User: How can a nanobody grip a mostly helical surface where tryptophan, valine and leucine lie among serines and charged side chains? Covering the greasy groups risks stripping water from their polar neighbours.

The target is the ribonuclease VapC from Verrucomicrobiales: MKDLVLVDSSAWVEAGRVGGSPDIIARVEGLISSGLAAMTEPVWMELYQGIRGKREEARLEVTRSLCVWLECDAACWQEAARTARICLRSGANVPFGDVLVHACARRHGVELLEKDRHFAMIAAALRK

The starting nanobody is: EVQLVESGGGLVQPGGSLRLSCAASGRITGVIAGGWYRQAPGKGRELVAGIPGRSDRAGYADSVKGRFTISRDNAKNTLYLQMNSLRPEDTAVYYCAFFLTTPFLVPDEDKAYWGQGTLVTVSS

Model: It has to match both shape and polarity. All structures and binding effects here are computed, with nothing measured. Numbering runs sequentially along each chain, not by an antibody scheme.

User: In the binder's CDR2, G50 grazes target V62 and L66, and R57 rests on target V68. What do G50A and R57T do?

Model: The mutant is predicted to bind about as tightly as the start, which remains the current lead. A50 meets target L66, while T57 has no lasting partner. A small gain may offset a small loss.

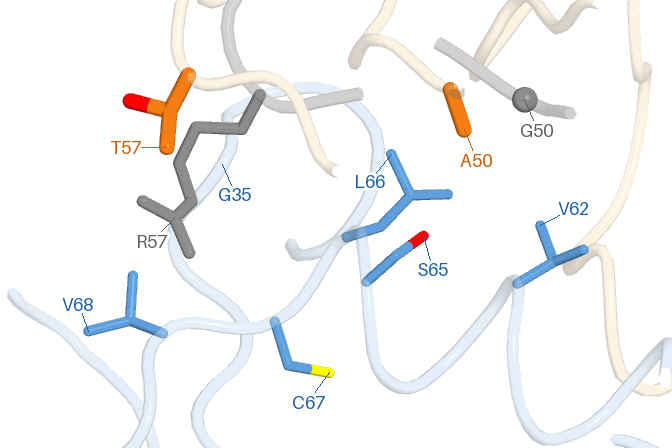
G50A and R57T near target V62, L66 and V68, with old side chains gray, new ones orange and target residues blue. The close-ups each come from a single predicted structure, whose polar contacts are dashed; a bond that most other predictions lack is treated as absent in the text.

User: What about G50L, S55Q, G59V and L105T? Both glycines skim target V62 and L66, S55 touches target S34, and L105 lies against target W12 and A15.

Model: This combination is predicted to bind far more weakly. L50 reaches target V62 and L66, but the other new residues make little contact, and binder R54 loses its hydrogen bonds to target S33. Added bulk may displace CDR2, though no single swap can be blamed.

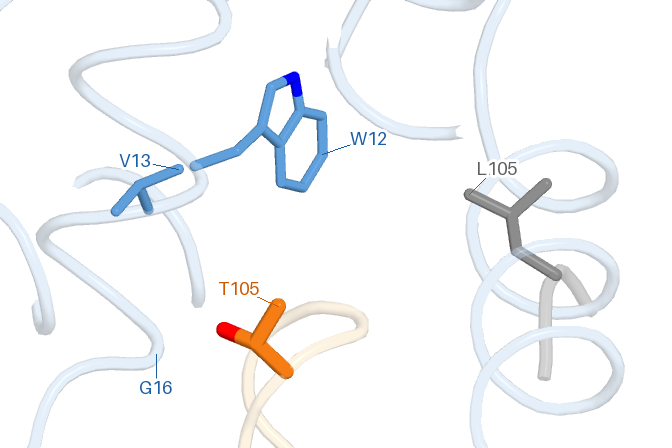
L105T near target W12, V13 and G16, with the old binder laid onto the new pose.

User: And L105F alone, changing that CDR3 leucine beside target W12 and A15?

Model: Predicted binding hardly changes. The ring lies against target A15 and G16, apparently trading one modest contact for another.

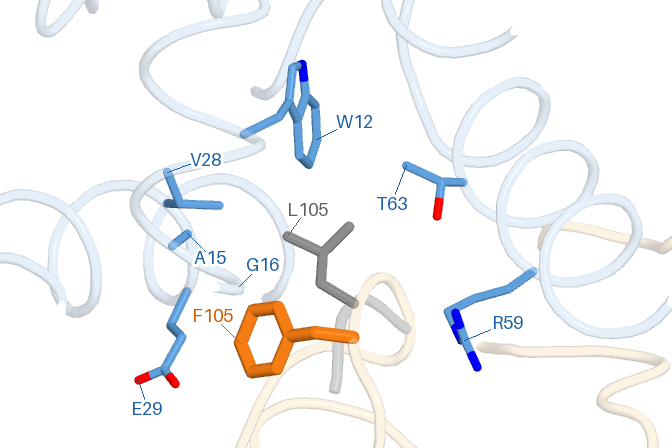
L105F beside target W12, A15 and G16.

User: Binder I32 touches target E29 and S33, and A58 brushes target S65 and L66. What if I32Q and A58Y come with G50H and L105A?

Model: The mutant is predicted to bind far more weakly. It cannot be placed reliably on the target, so contacts cannot explain the loss.

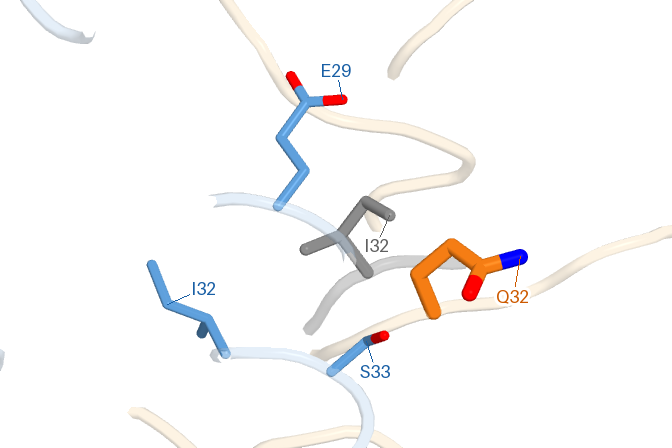
I32Q near target E29, I32 and S33, with the mutant laid onto the earlier pose.

User: How do R57K and G59D fare? The arginine contacts target V68, and the glycine sits lightly by target V62, S65 and L66.

Model: With both, the nanobody is predicted to bind far more weakly. K57 only grazes target G35, and D59 presses against target S65. Crowding a carboxylate into a glycine's space may be costly, but the swaps are not separated.

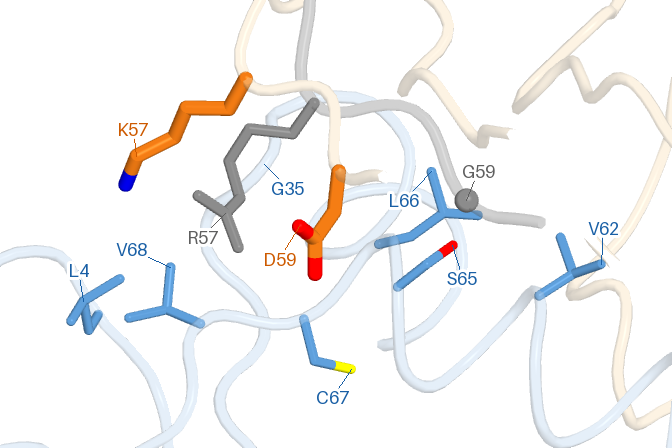
R57K and G59D near target G35, S65 and V68.

User: In CDR3, F104 sits against target I32, V62 and L66. What does F104Y do?

Model: It is predicted to bind more tightly and becomes the current lead. Y104 settles against target L47 and L60, with a backbone hydrogen bond to target T63, while binder T102 gains target W12. The benefit may come from reseating the loop more than from the hydroxyl itself.

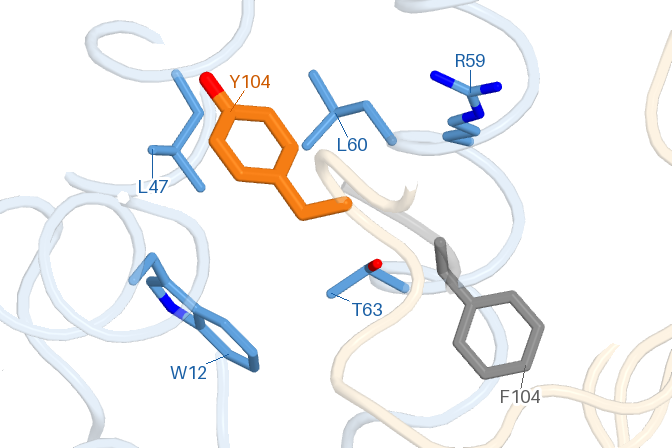
F104Y near target L47, L60 and T63, with the old binder laid onto the new pose.

User: Binder F99 only just reaches target V62. How does F99Y compare?

Model: No real change in binding is predicted. Y99 sits more firmly on target V62, but binder L47 loses target E61, perhaps cancelling any benefit.

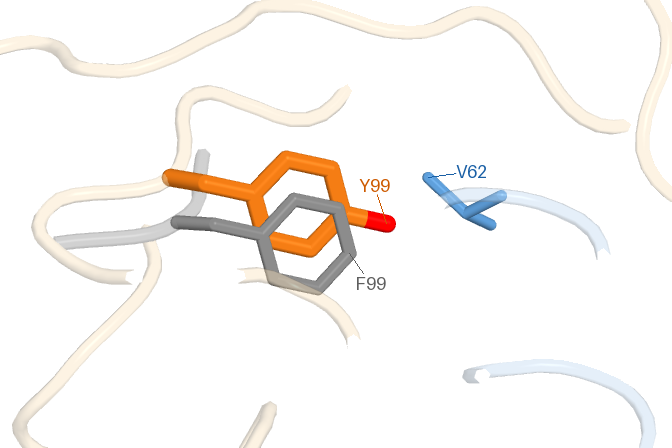
F99Y beside target V62.

User: What about I32V in CDR1, where the isoleucine touches target E29, I32 and S33?

Model: Predicted affinity stays level. Valine keeps target E29 and I32 and lets go of S33, suggesting that the extra carbon contributes little.

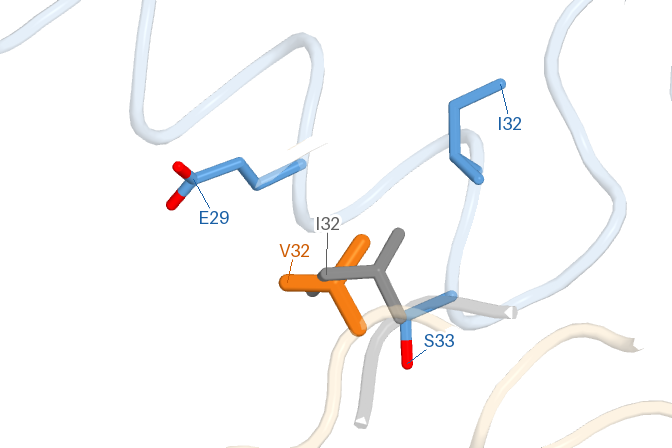
I32V beside target E29, I32 and S33.

User: Binder G53 skims target S33, and T102 lies against target W12 and I32. What happens with G53E and T102I?

Model: This mutant is predicted to bind more tightly, so both swaps join Y104 in the current lead. E53 forms a backbone-to-backbone hydrogen bond with target S33, and I102 nestles among target W12, V28, E29 and I32. A larger, nonpolar side chain plausibly suits that largely greasy patch, although either swap could supply the gain.

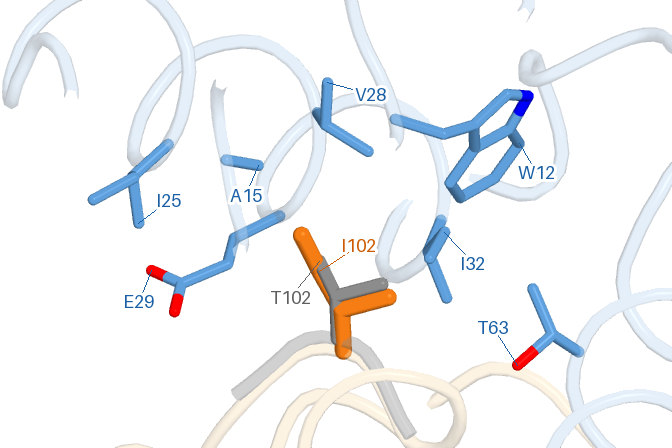
T102I among target W12, V28, E29 and I32.

User: Binder G59 now shares a backbone hydrogen bond with target S65. What does G59A do?

Model: The alanine version is predicted to bind more weakly. It touches target S65 without that bond, while binder L47 loses target E61 and V62, and binder P52 loses target L66. Even a methyl seems to hold the surfaces apart, consistent with the mutants carrying valine or aspartate here.

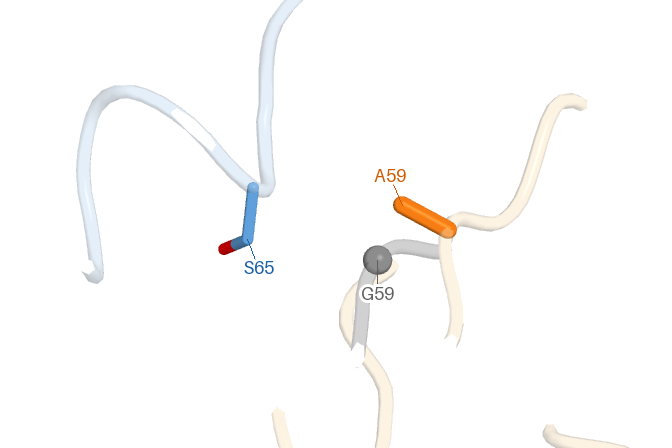
G59A beside target S65.

User: Binder R54 hydrogen-bonds to target S33 and S34, and also pairs with the S33 backbone. What about R54K?

Model: Binding is predicted to be much the same, and arginine stays. Lysine keeps only the backbone bond, so the side-chain bonds probably add little, perhaps because water competes for them.

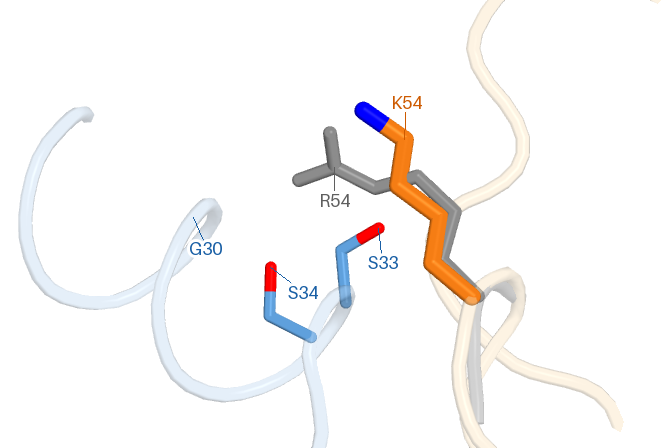
R54K near target G30, S33 and S34.

User: And L105S, with the leucine now against target A15 and G16?

Model: The mutant is predicted to match the current lead. Serine retains only target G16. Since phenylalanine is also tolerated, this position appears to need no particular size.

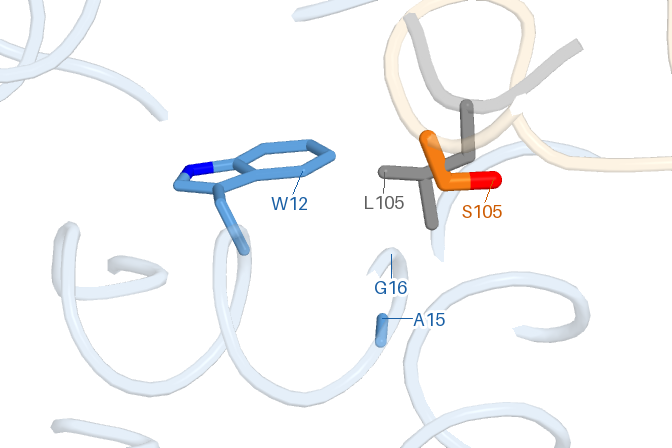
L105S near target W12, A15 and G16.

User: Binder V106 makes a backbone hydrogen bond to target R59. What if V106P accompanies R54K, beside target S33 and S34?

Model: That mutant is predicted to bind more weakly. K54 keeps its backbone bond, but P106 loses the bond to target R59 and merely brushes it. Proline lacks an amide hydrogen and restricts the backbone, which may be costly in this pose, given that R54K alone is neutral.

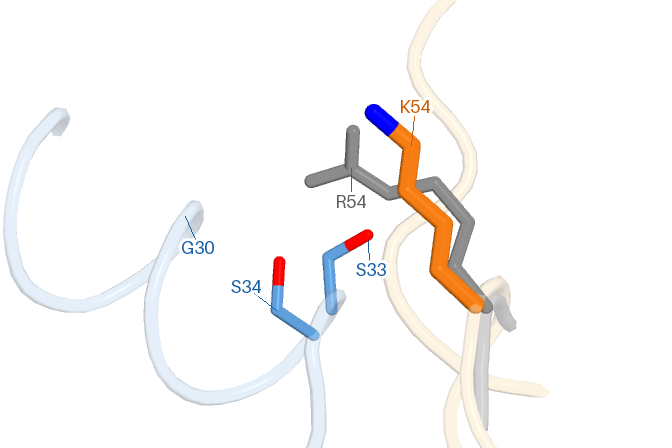
R54K beside target G30, S33 and S34.

User: Binder Y104 contacts target L47, L60 and T63, with a backbone bond to T63. What does Y104S do?

Model: Predicted binding is about unchanged, and tyrosine stays. Serine keeps target L60 and the backbone bond and adds another hydrogen bond to T63, while binder V106 loses its bond to target R59. The polar link may compensate for the missing ring.

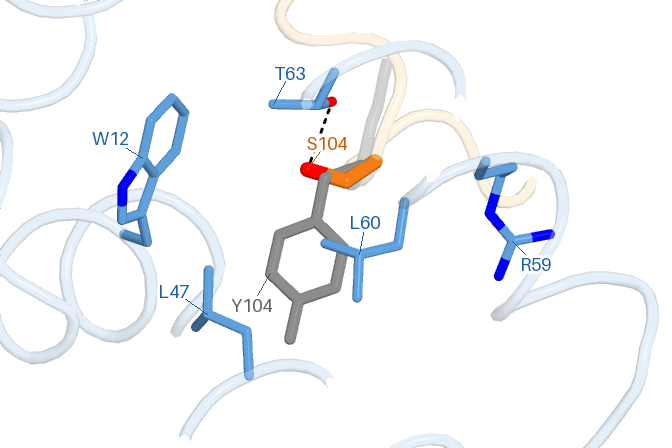
Y104S near target L47, L60 and T63.

User: How about E53Q and L100F? E53 pairs with the backbone of target S33, and L100 grazes target E29.

Model: Together they leave predicted affinity where it is. Q53 keeps the backbone bond and F100 remains peripheral, so the charge at binder position 53 seems unnecessary.

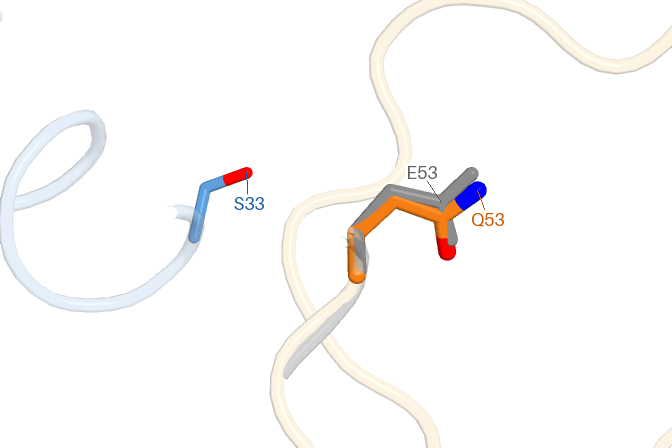
E53Q beside target S33.

User: Consider G50E, L100F, Y104Q and L105F. G50 skims target S65 and L66, and L100 target E29; Y104 holds target L47, L60 and T63, and L105 meets target A15 and G16.

Model: The mutant is predicted to bind far more weakly. The pose shifts, Q104 has no stable partner, and F105 only brushes target R59. E50 sits against target V62 and L66. A charge on that greasy surface and the lost link to target T63 are both plausible causes.

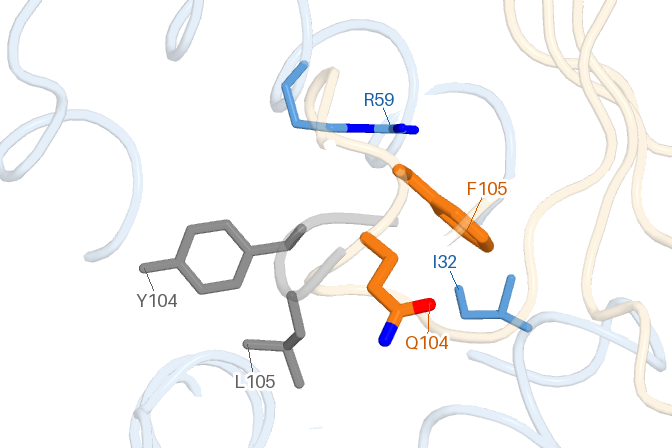
Y104Q and L105F near target I32 and R59, with the old binder laid onto the new pose.

User: What about A33V, R54K, L100K and V106P? Binder A33 rests on target L66, R54 bonds to target S33 and S34, L100 grazes target E29, and V106 bonds to target R59.

Model: This mutant is predicted to bind more tightly, and all four swaps enter the current lead. In a shifted pose, P106 and binder L47 lie against target R59, binder S55 regains target S34, and binder R57 gains target L66. K54 keeps its backbone bond, while V33 and K100 only skim target I32 and E29, respectively. Since R54K with V106P is unfavorable on its own, A33V, L100K or both probably enable a fit that accommodates proline.

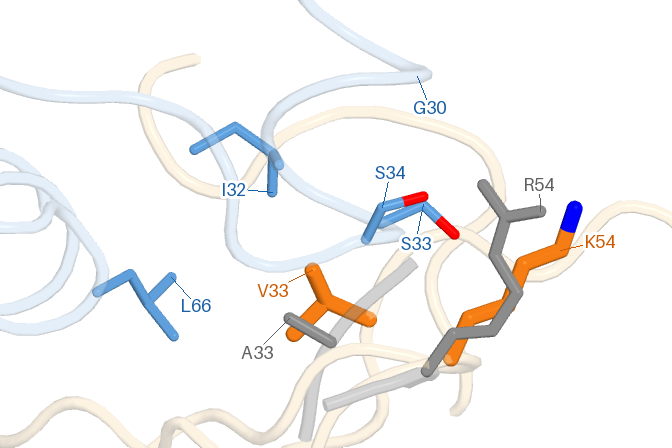
R54K and A33V near target I32, S33, S34 and L66.

User: Binder S55 touches target S34, and I102 contacts target W12, V28, E29 and I32. What do S55T and I102V do?

Model: They make little difference to predicted binding, and neither is kept. T55 holds target S34, V102 loses only target W12, and binder T101 gains a hydrogen bond to target E29. A smaller branched hydrocarbon seems adequate in this pairing.

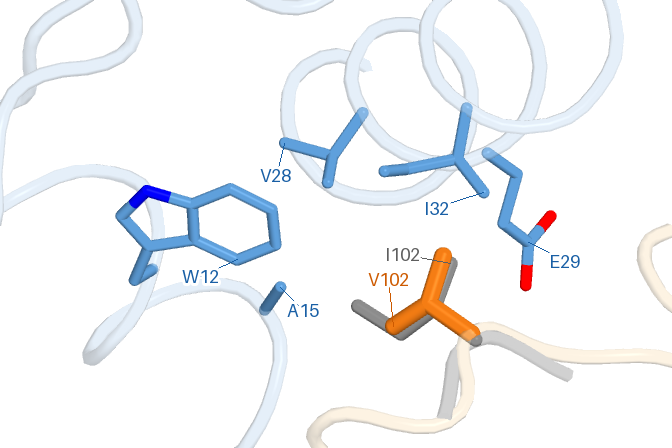
I102V near target W12, V28, E29 and I32.

User: Which design comes out best overall?

Model: The current lead, carrying A33V, G53E, R54K, L100K, T102I, F104Y and V106P, is predicted to bind far more tightly than the start, with a confidently modelled interface.

Its sequence is: EVQLVESGGGLVQPGGSLRLSCAASGRITGVIVGGWYRQAPGKGRELVAGIPEKSDRAGYADSVKGRFTISRDNAKNTLYLQMNSLRPEDTAVYYCAFFKTIPYLPPDEDKAYWGQGTLVTVSS

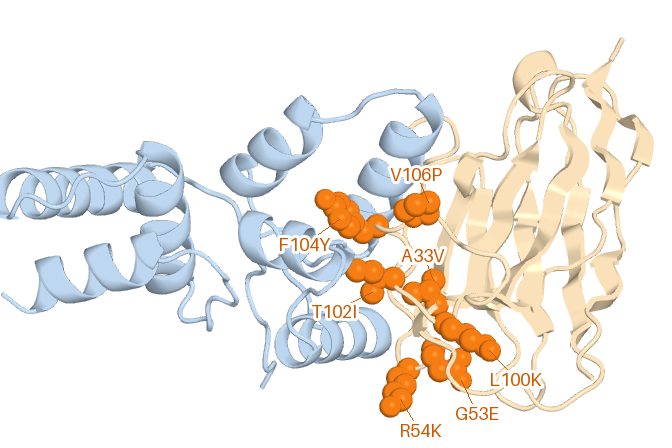
The whole final complex, with the target pale blue, the binder pale orange and side chains that differ from the start as orange spheres.

User: What does this target want from a binder?

Model: In CDR3, the predictions favor a branched nonpolar residue at 102 against target V28 and I32, and tyrosine or serine at 104 with a backbone bond to target T63. In CDR2, they favor glycine at 59 and backbone pairing with target S33, while P52 and R57 cover target L66. Binder position 105 is permissive, and proline at 106 is favored only with its accompanying swaps.

They argue against any side chain at binder position 59. Less certainly, because those swaps come in groups, they also discourage bulky or charged residues at 50 and changes that pull 104 away from target T63.